Scientist: The target is a bacterial VOC domain-containing protein: MNARIGHLTYNVRAANLPFYTNLLTFLELPTIYADDTMVGVAGKGGESLWFGTDGKDLANDYDGPGVNHLAFATETQGEVDLAVEYLKAQGIHGLFGTPCHRPDFPGEEGETYYQVMFESPDRILFEIVYTGPKS

The starting design is a 67-residue minibinder: MSPEDEKEEQRRNRMAQKRAIVAVVEILRKYKGRNPDKFEKILKEIKEVPNIPDLIKLFDDFLKSLN

Here is the predicted structure of the unmutated complex.
Amino acid sequence: MNARIGHLTYNVRAANLPFYTNLLTFLELPTIYADDTMVGVAGKGGESLWFGTDGKDLANDYDGPGVNHLAFATETQGEVDLAVEYLKAQGIHGLFGTPCHRPDFPGEEGETYYQVMFESPDRILFEIVYTGPKS
Amino acid sequence: MSPEDEKEEQRRNRMAQKRAIVAVVEILRKYKGRNPDKFEKILKEIKEVPNIPDLIKLFDDFLKSLN
Repeated sequence: MNARIGHLTYNVRAANLPFYTNLLTFLELPTIYADDTMVGVAGKGGESLWFGTDGKDLANDYDGPGVNHLAFATETQGEVDLAVEYLKAQGIHGLFGTPCHRPDFPGEEGETYYQVMFESPDRILFEIVYTGPKS
Repeated sequence: MSPEDEKEEQRRNRMAQKRAIVAVVEILRKYKGRNPDKFEKILKEIKEVPNIPDLIKLFDDFLKSLN
């Protein structure tokens, strides 16, 4: 068996679709499809990520069954800092004590796990994370 | 059939169409390199498709055009 993650789709409220489009544009993820009700972007591994409307209008609870969070990995530590500034400009603050370094995760000297976690207007939990040499 | 039942059926149909579009785009991405202009054209045409049978027809015509 040689499976890989193919795609993930989220249901979001129509009023909030611009939040996701703007976030994905900020992250520089290539758009592969967009219309008034849905956006899809590609990852570097060939997987895709989609945010679409017309789901049931129910509150999300990421502590329940389902997706807890989605992480976007960056290539540099400074890109997490840029994301923190982007989020501040949107009035969004990091959760769970982030942004922070979690050096206990990588295990090697000089390495880091540097993250920020935040909620969307639909209370979908995201993470933007860098792993690699601490700068 | 109640008005609420009709609204829910319409919502389910729109969700089914979104799932079909996701599946078609996932397949189309494999052919982008063969003909980028036709690829960009079909992405635009998908936005105007009113139903799943028309989407399938559009996709089949695209595949035939790659020969």

How does it sit?

Colleague: Its first helix lies across the target's strands around Tyr33, Met38 and Trp50, and reaches a loop bearing Asp54. Its second helix also meets Tyr33. These structures and all the binding outcomes are computed, with no experiments behind them.

Scientist: In the binder's first helix, Arg11 and Arg14 engage the target's Asp54, while Ile21 and Val25 rest on its Tyr33. Arg11 to Leu, Arg14 to Ile, Ile21 to Leu and Val25 to Ile: keep or toss?

Colleague: Toss; predicted binding worsens, and no reliable pose emerges. Losing positive charge beside Asp54 may matter, but the swaps can't be separated.

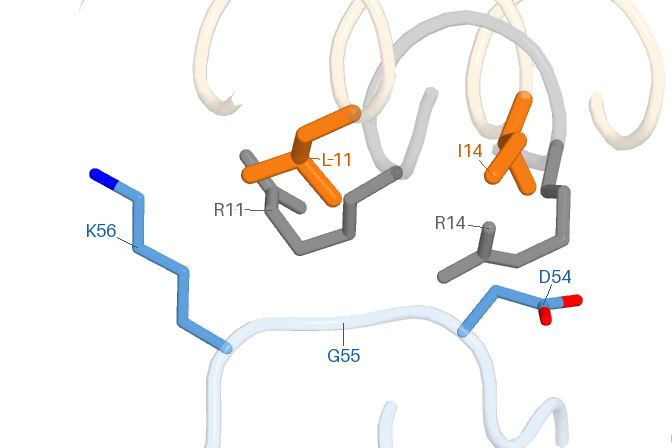
Arg11 to Leu and Arg14 to Ile near the target's Asp54 and Lys56, with old side chains gray, new ones orange and target residues blue. In every panel, a dashed line is a polar contact in that particular model; only those that persist from model to model count as bonds in the text.

Scientist: Val22 contacts the target's His7, Thr9, Met38 and Trp50. Lys47, in the binder's second helix, meets the target's Tyr33 and Ala34 backbone. What would you expect from Val22 to Ala with Lys47 to Glu?

Colleague: Weaker binding, likely, with uncertain placement. Alanine could leave a gap, and glutamate could repel the target's Asp35.

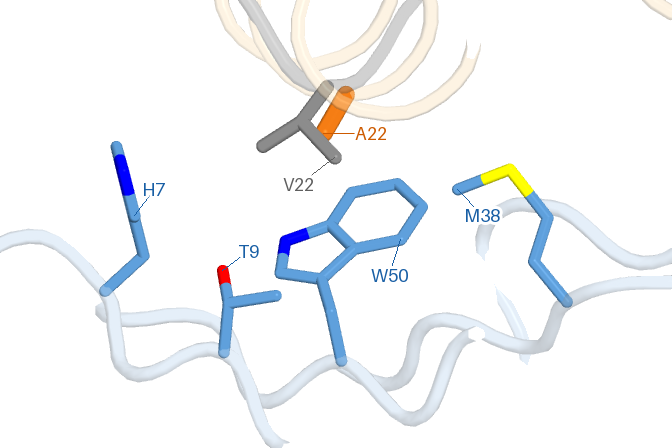
Val22 to Ala beside the target's His7, Thr9, Met38 and Trp50.

Scientist: Arg34, in the first helix, has no lasting target contact. Tell me if Arg34 to Glu compromises binding.

Colleague: It doesn't; predicted binding strengthens, making this the parent for further swaps. Glutamate makes no lasting contact either, so contacts don't explain the gain.

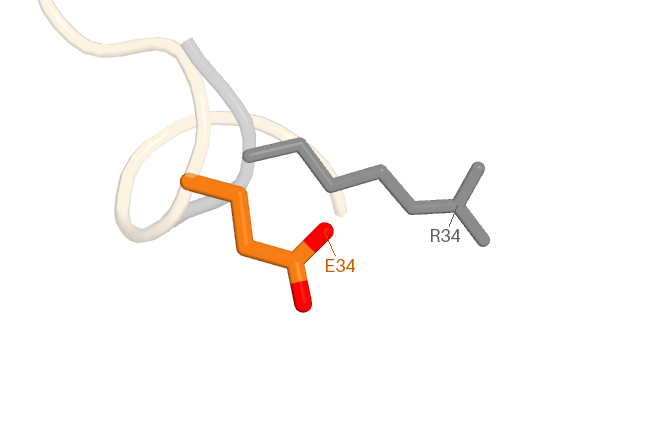
Arg34 to Glu, with no target residue close enough to draw.

Scientist: Arg11 hydrogen-bonds to the target's Asp54 backbone, Glu26 to its Ser48 and Lys47 to its Ala34 backbone; Leu43 grazes its Ile32 and Tyr33. Does a mutant with Arg11 to Ser, Glu26 to Met, Leu43 to Met and Lys47 to Ser at least match the parent?

Colleague: No, it is predicted to fall short. Ser11 keeps its backbone bond, Met43 meets Tyr33 and Ser47 touches Asp35. But the Ser48 and Ala34 bonds disappear, as does the binder's Arg29 bond to the target's Gly46, perhaps loosening the interface.

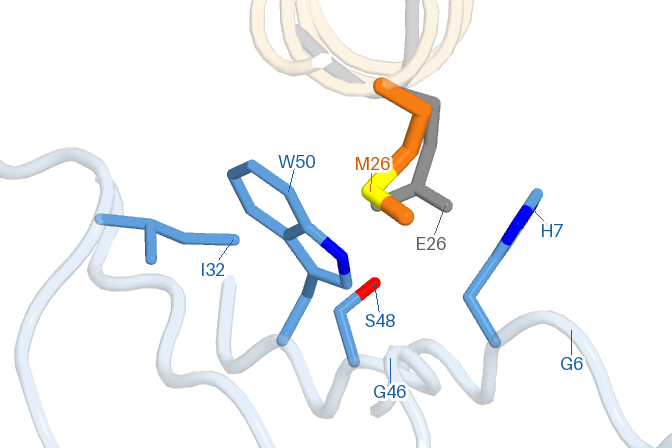
Glu26 to Met near the target's His7, Ser48 and Trp50.

Scientist: Arg14 salt-bridges the target's Asp54, Ile21 lies against its Tyr33 and Met38, Arg29 against its Ile32, and Leu43 brushes its Tyr33. Keep or toss Arg14 to Glu, Ile21 to Phe, Arg29 to Leu and Leu43 to Glu?

Colleague: Toss; predicted binding is far worse, without a trustworthy pose. Charge repulsion, crowding and a lost backbone bond could all contribute.

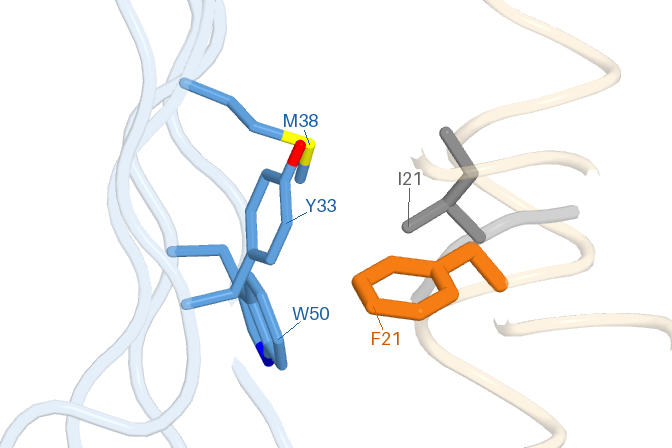
Ile21 to Phe beside the target's Tyr33, Met38 and Trp50.

Scientist: Pro3 and Leu28, both in the first helix, make no steady target contact. What would you expect from Pro3 to Glu with Leu28 to Lys?

Colleague: Stronger binding, probably, so this becomes the parent. Neither new residue engages the target, suggesting an indirect effect. The binder's Lys47 now salt-bridges Asp35, its Lys18 reaches Gly52, and its Leu43 replaces Ile46 and Lys47 against Tyr33, though Val22 leaves Met38.

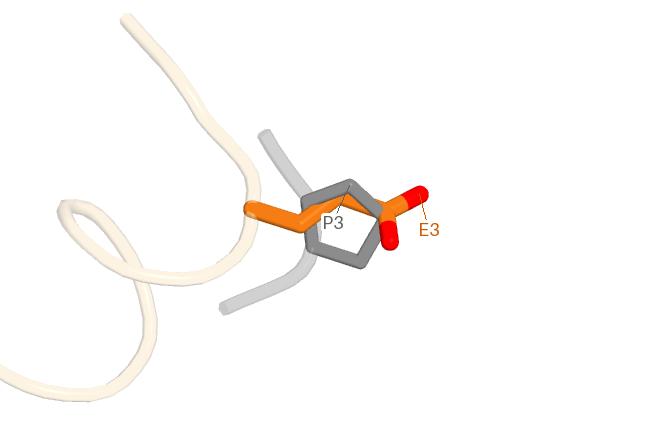
Pro3 to Glu, with no target residue close enough to draw.

Scientist: Besides bonding to the Asp54 backbone, Arg11 lies against the target's Lys56, a like charge. Does Arg11 to Lys compromise binding?

Colleague: Yes, in the prediction. Lysine still touches Asp54 but loses the hydrogen bond and the Lys56 contact. Positive charge alone seems insufficient; arginine's reach and broad tip may matter.

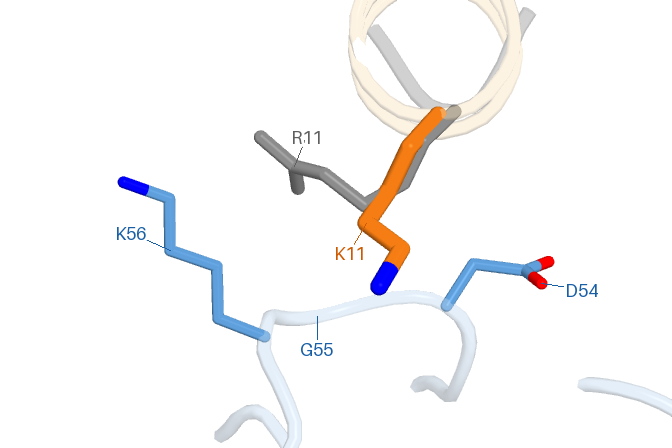
Arg11 to Lys near the target's Asp54 and Lys56.

Scientist: Glu6, early in the first helix, has no steady target contact. I need something at least as good as the parent. Does Glu6 to Leu qualify?

Colleague: Yes, predicted binding roughly matches. Leucine finds no partner either, and the parent stays.

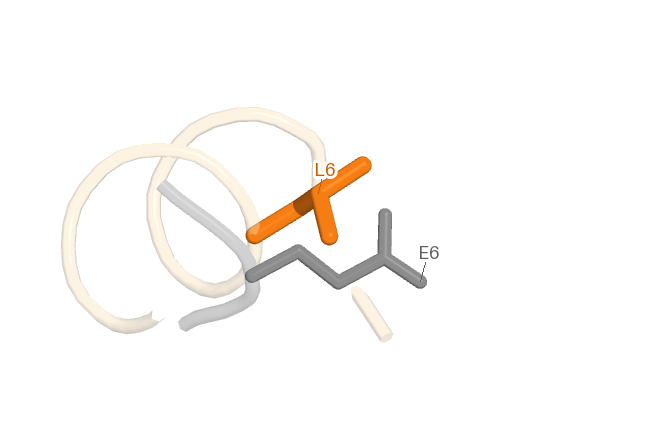
Glu6 to Leu, with no target residue close enough to draw.

Scientist: Arg14 and Lys47 form salt bridges with the target's Asp54 and Asp35, respectively. Arg14 to Glu with Lys47 to Leu: keep or toss?

Colleague: Toss; predicted binding drops sharply. Both bridges vanish, and the replacements only skim the target. Glutamate probably also repels Asp54.

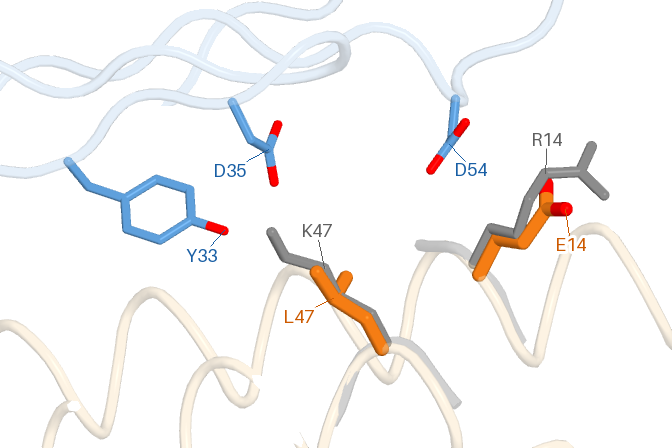
Lys47 to Leu and Arg14 to Glu near the target's Tyr33, Asp35 and Asp54.

Scientist: Lys18 sits among the target's Thr37, Met38, Gly52 and Thr53, and salt-bridges Asp54. What would you expect from Lys18 to Arg?

Colleague: Weaker binding, likely. Arginine retains only the Met38 contact. Its wider head apparently cannot settle where lysine's slim chain delivers the charge.

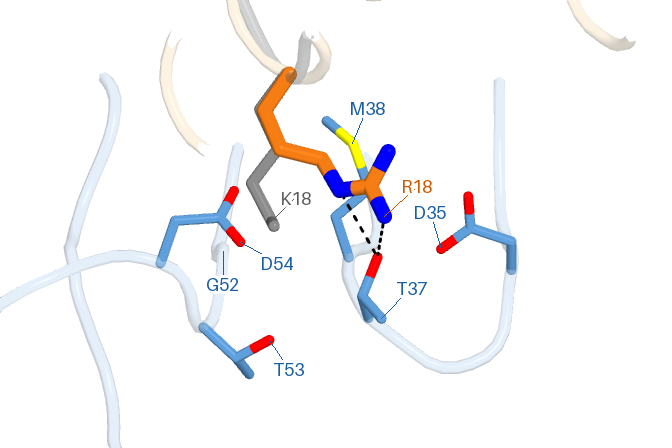
Lys18 to Arg near the target's Thr37, Met38 and Asp54.

Scientist: Met15 leans on Asp54, beside Lys18's salt bridge. Tell me if Met15 to Gln with Lys18 to Gln compromises binding.

Colleague: Yes, predicted binding suffers. Both glutamines hydrogen-bond to Asp54, and Gln18 also to the target's Thr37 backbone, but these neutral bonds may not repay the lost bridge.

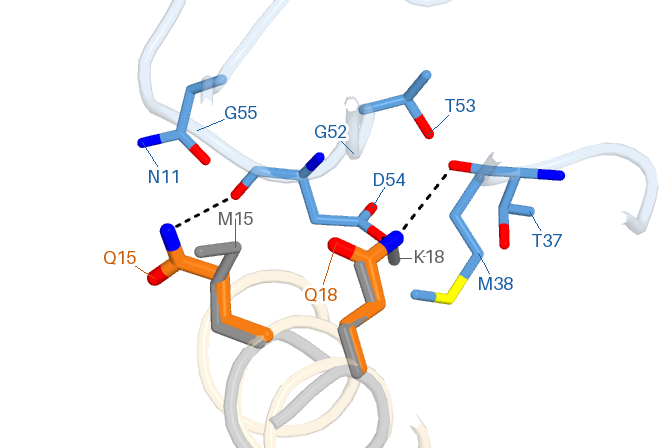
Lys18 to Gln and Met15 to Gln near the target's Thr37, Met38 and Asp54.

Scientist: Lys18 bridges to Asp54, and Val22 now rests on the target's His7 and Trp50. Is Lys18 to Ser with Val22 to Met at least as good as the parent?

Colleague: No, it falls short in the prediction. Met22 trades His7 for the target's Thr9 and Met38, and Ser18 hydrogen-bonds to Asp54, but Arg11 loses its backbone bond. Every Lys18 replacement forfeits the salt bridge, a plausible shared cause.

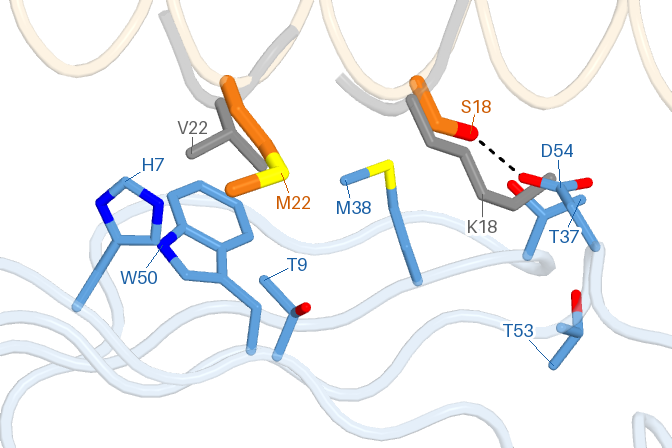
Lys18 to Ser and Val22 to Met near the target's Met38, Trp50 and Asp54.

Scientist: The parent's Glu3 has no lasting target contact. Glu3 to Pro, a reversion: keep or toss?

Colleague: Either; predicted binding is about the same, and Glu3 stays. Proline makes no steady contact, and the tie suggests Leu28 to Lys supplied the earlier gain.

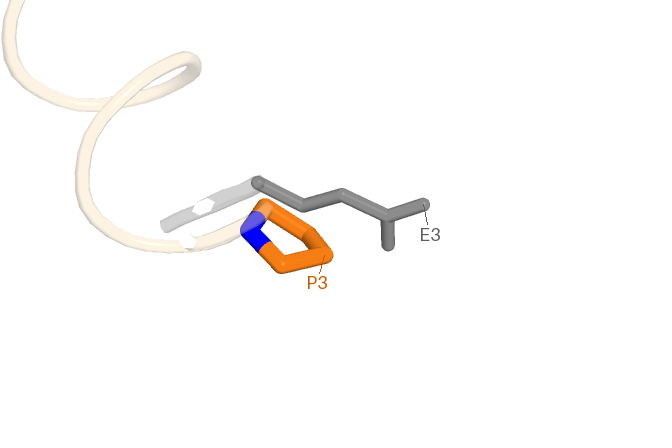
Glu3 to Pro, with no target residue close enough to draw.

Scientist: Arg11 holds the Asp54 backbone, and Val25 nestles against the target's Ile32, Tyr33 and Trp50. What would you expect from Arg11 to Glu with Val25 to Phe?

Colleague: Much weaker binding, likely. Glu11 hardly reaches Asp54. Phe25 keeps valine's partners, but the binder's Glu26 shifts its bond from Ser48 to His7, and its Arg29 leaves Ile32 and nears the target's like-charged Arg4. Repulsion and bulk may both contribute.

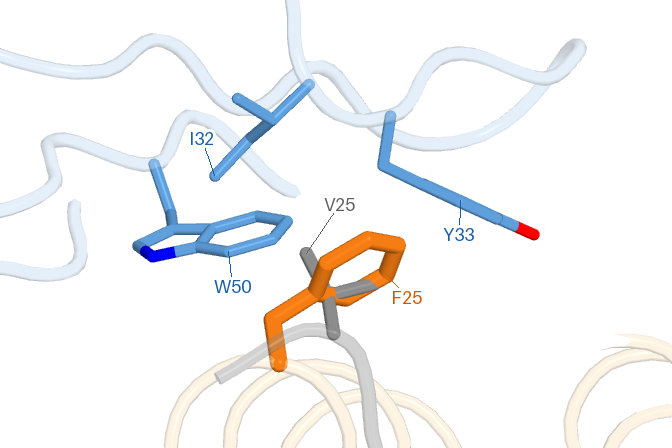
Val25 to Phe beside the target's Ile32, Tyr33 and Trp50.

Scientist: At that same hydrophobic patch, does Val25 to Leu alone compromise binding?

Colleague: Yes, severely, by prediction. Leucine touches the same residues, but the binder's Leu43 loses Tyr33. The space seems sized for valine, consistent with the isoleucine and phenylalanine mutants.

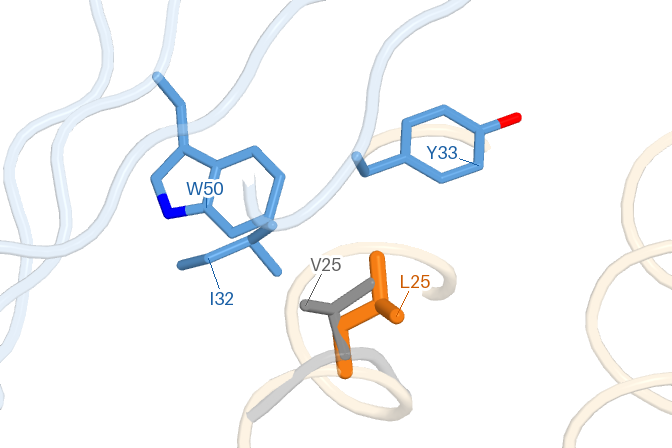
Val25 to Leu beside the target's Ile32, Tyr33 and Trp50.

Scientist: Met15 rests on Asp54, while the binder's Arg12, Lys32 and third-helix Pro53 lack steady contacts. Does Arg12 to Lys, Met15 to Gln, Lys32 to Gly and Pro53 to Glu at least match the parent?

Colleague: Yes, and it is predicted to surpass it, becoming the parent. Gln15 hydrogen-bonds to the target's Asn11 and the backbone of its Thr53 and Asp54, this time with Lys18 intact. The other new residues form no lasting contacts. Those bonds may explain the gain, though no mutant isolates that swap.

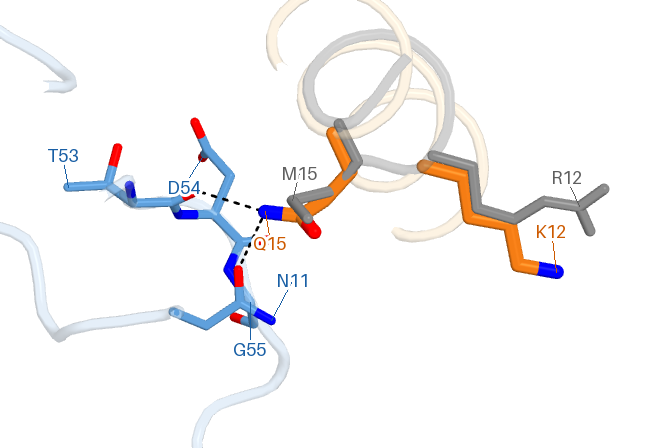
Met15 to Gln and Arg12 to Lys near the target's Asn11, Thr53 and Asp54.

Scientist: Which design is best overall?

Colleague: That one, predicted far better than the start, with a confidently modelled interface. It carries Glu3, Lys12, Gln15, Lys28, Gly32, Glu34 and Glu53: MSEEDEKEEQRKNRQAQKRAIVAVVEIKRKYGGENPDKFEKILKEIKEVPNIEDLIKLFDDFLKSLN

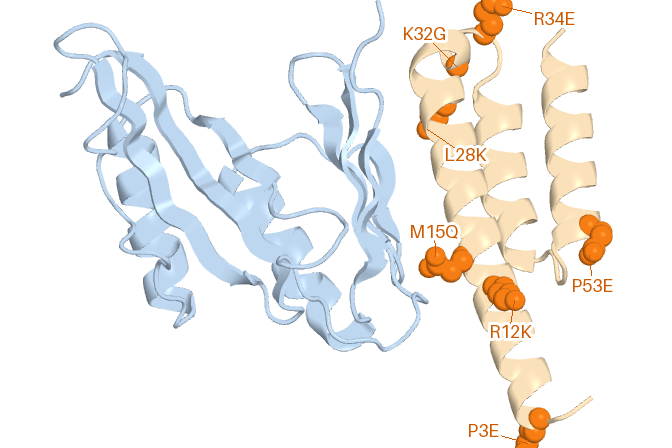
The final complex, with the target pale blue, the binder pale orange and side chains differing from the start as orange spheres.

Scientist: What does this target want from a binder?

Colleague: The predictions favor surrounding its Asp54 loop with Arg11, Arg14 and Lys18, probably helped by hydrogen bonds from Gln15. Its hydrophobic strand surface suits Ile21, Val22 and especially the compact Val25, with Leu43 against Tyr33. At the edges, they favor Glu26 bonding to the target's Ser48, Arg29 to its Gly46 backbone and Lys47 bridging to its Asp35. Changes away from the interface can help too. They disfavor acidic residues facing those aspartates, extra bulk at binder position 25, and exchanging arginine and lysine at 11 or 18.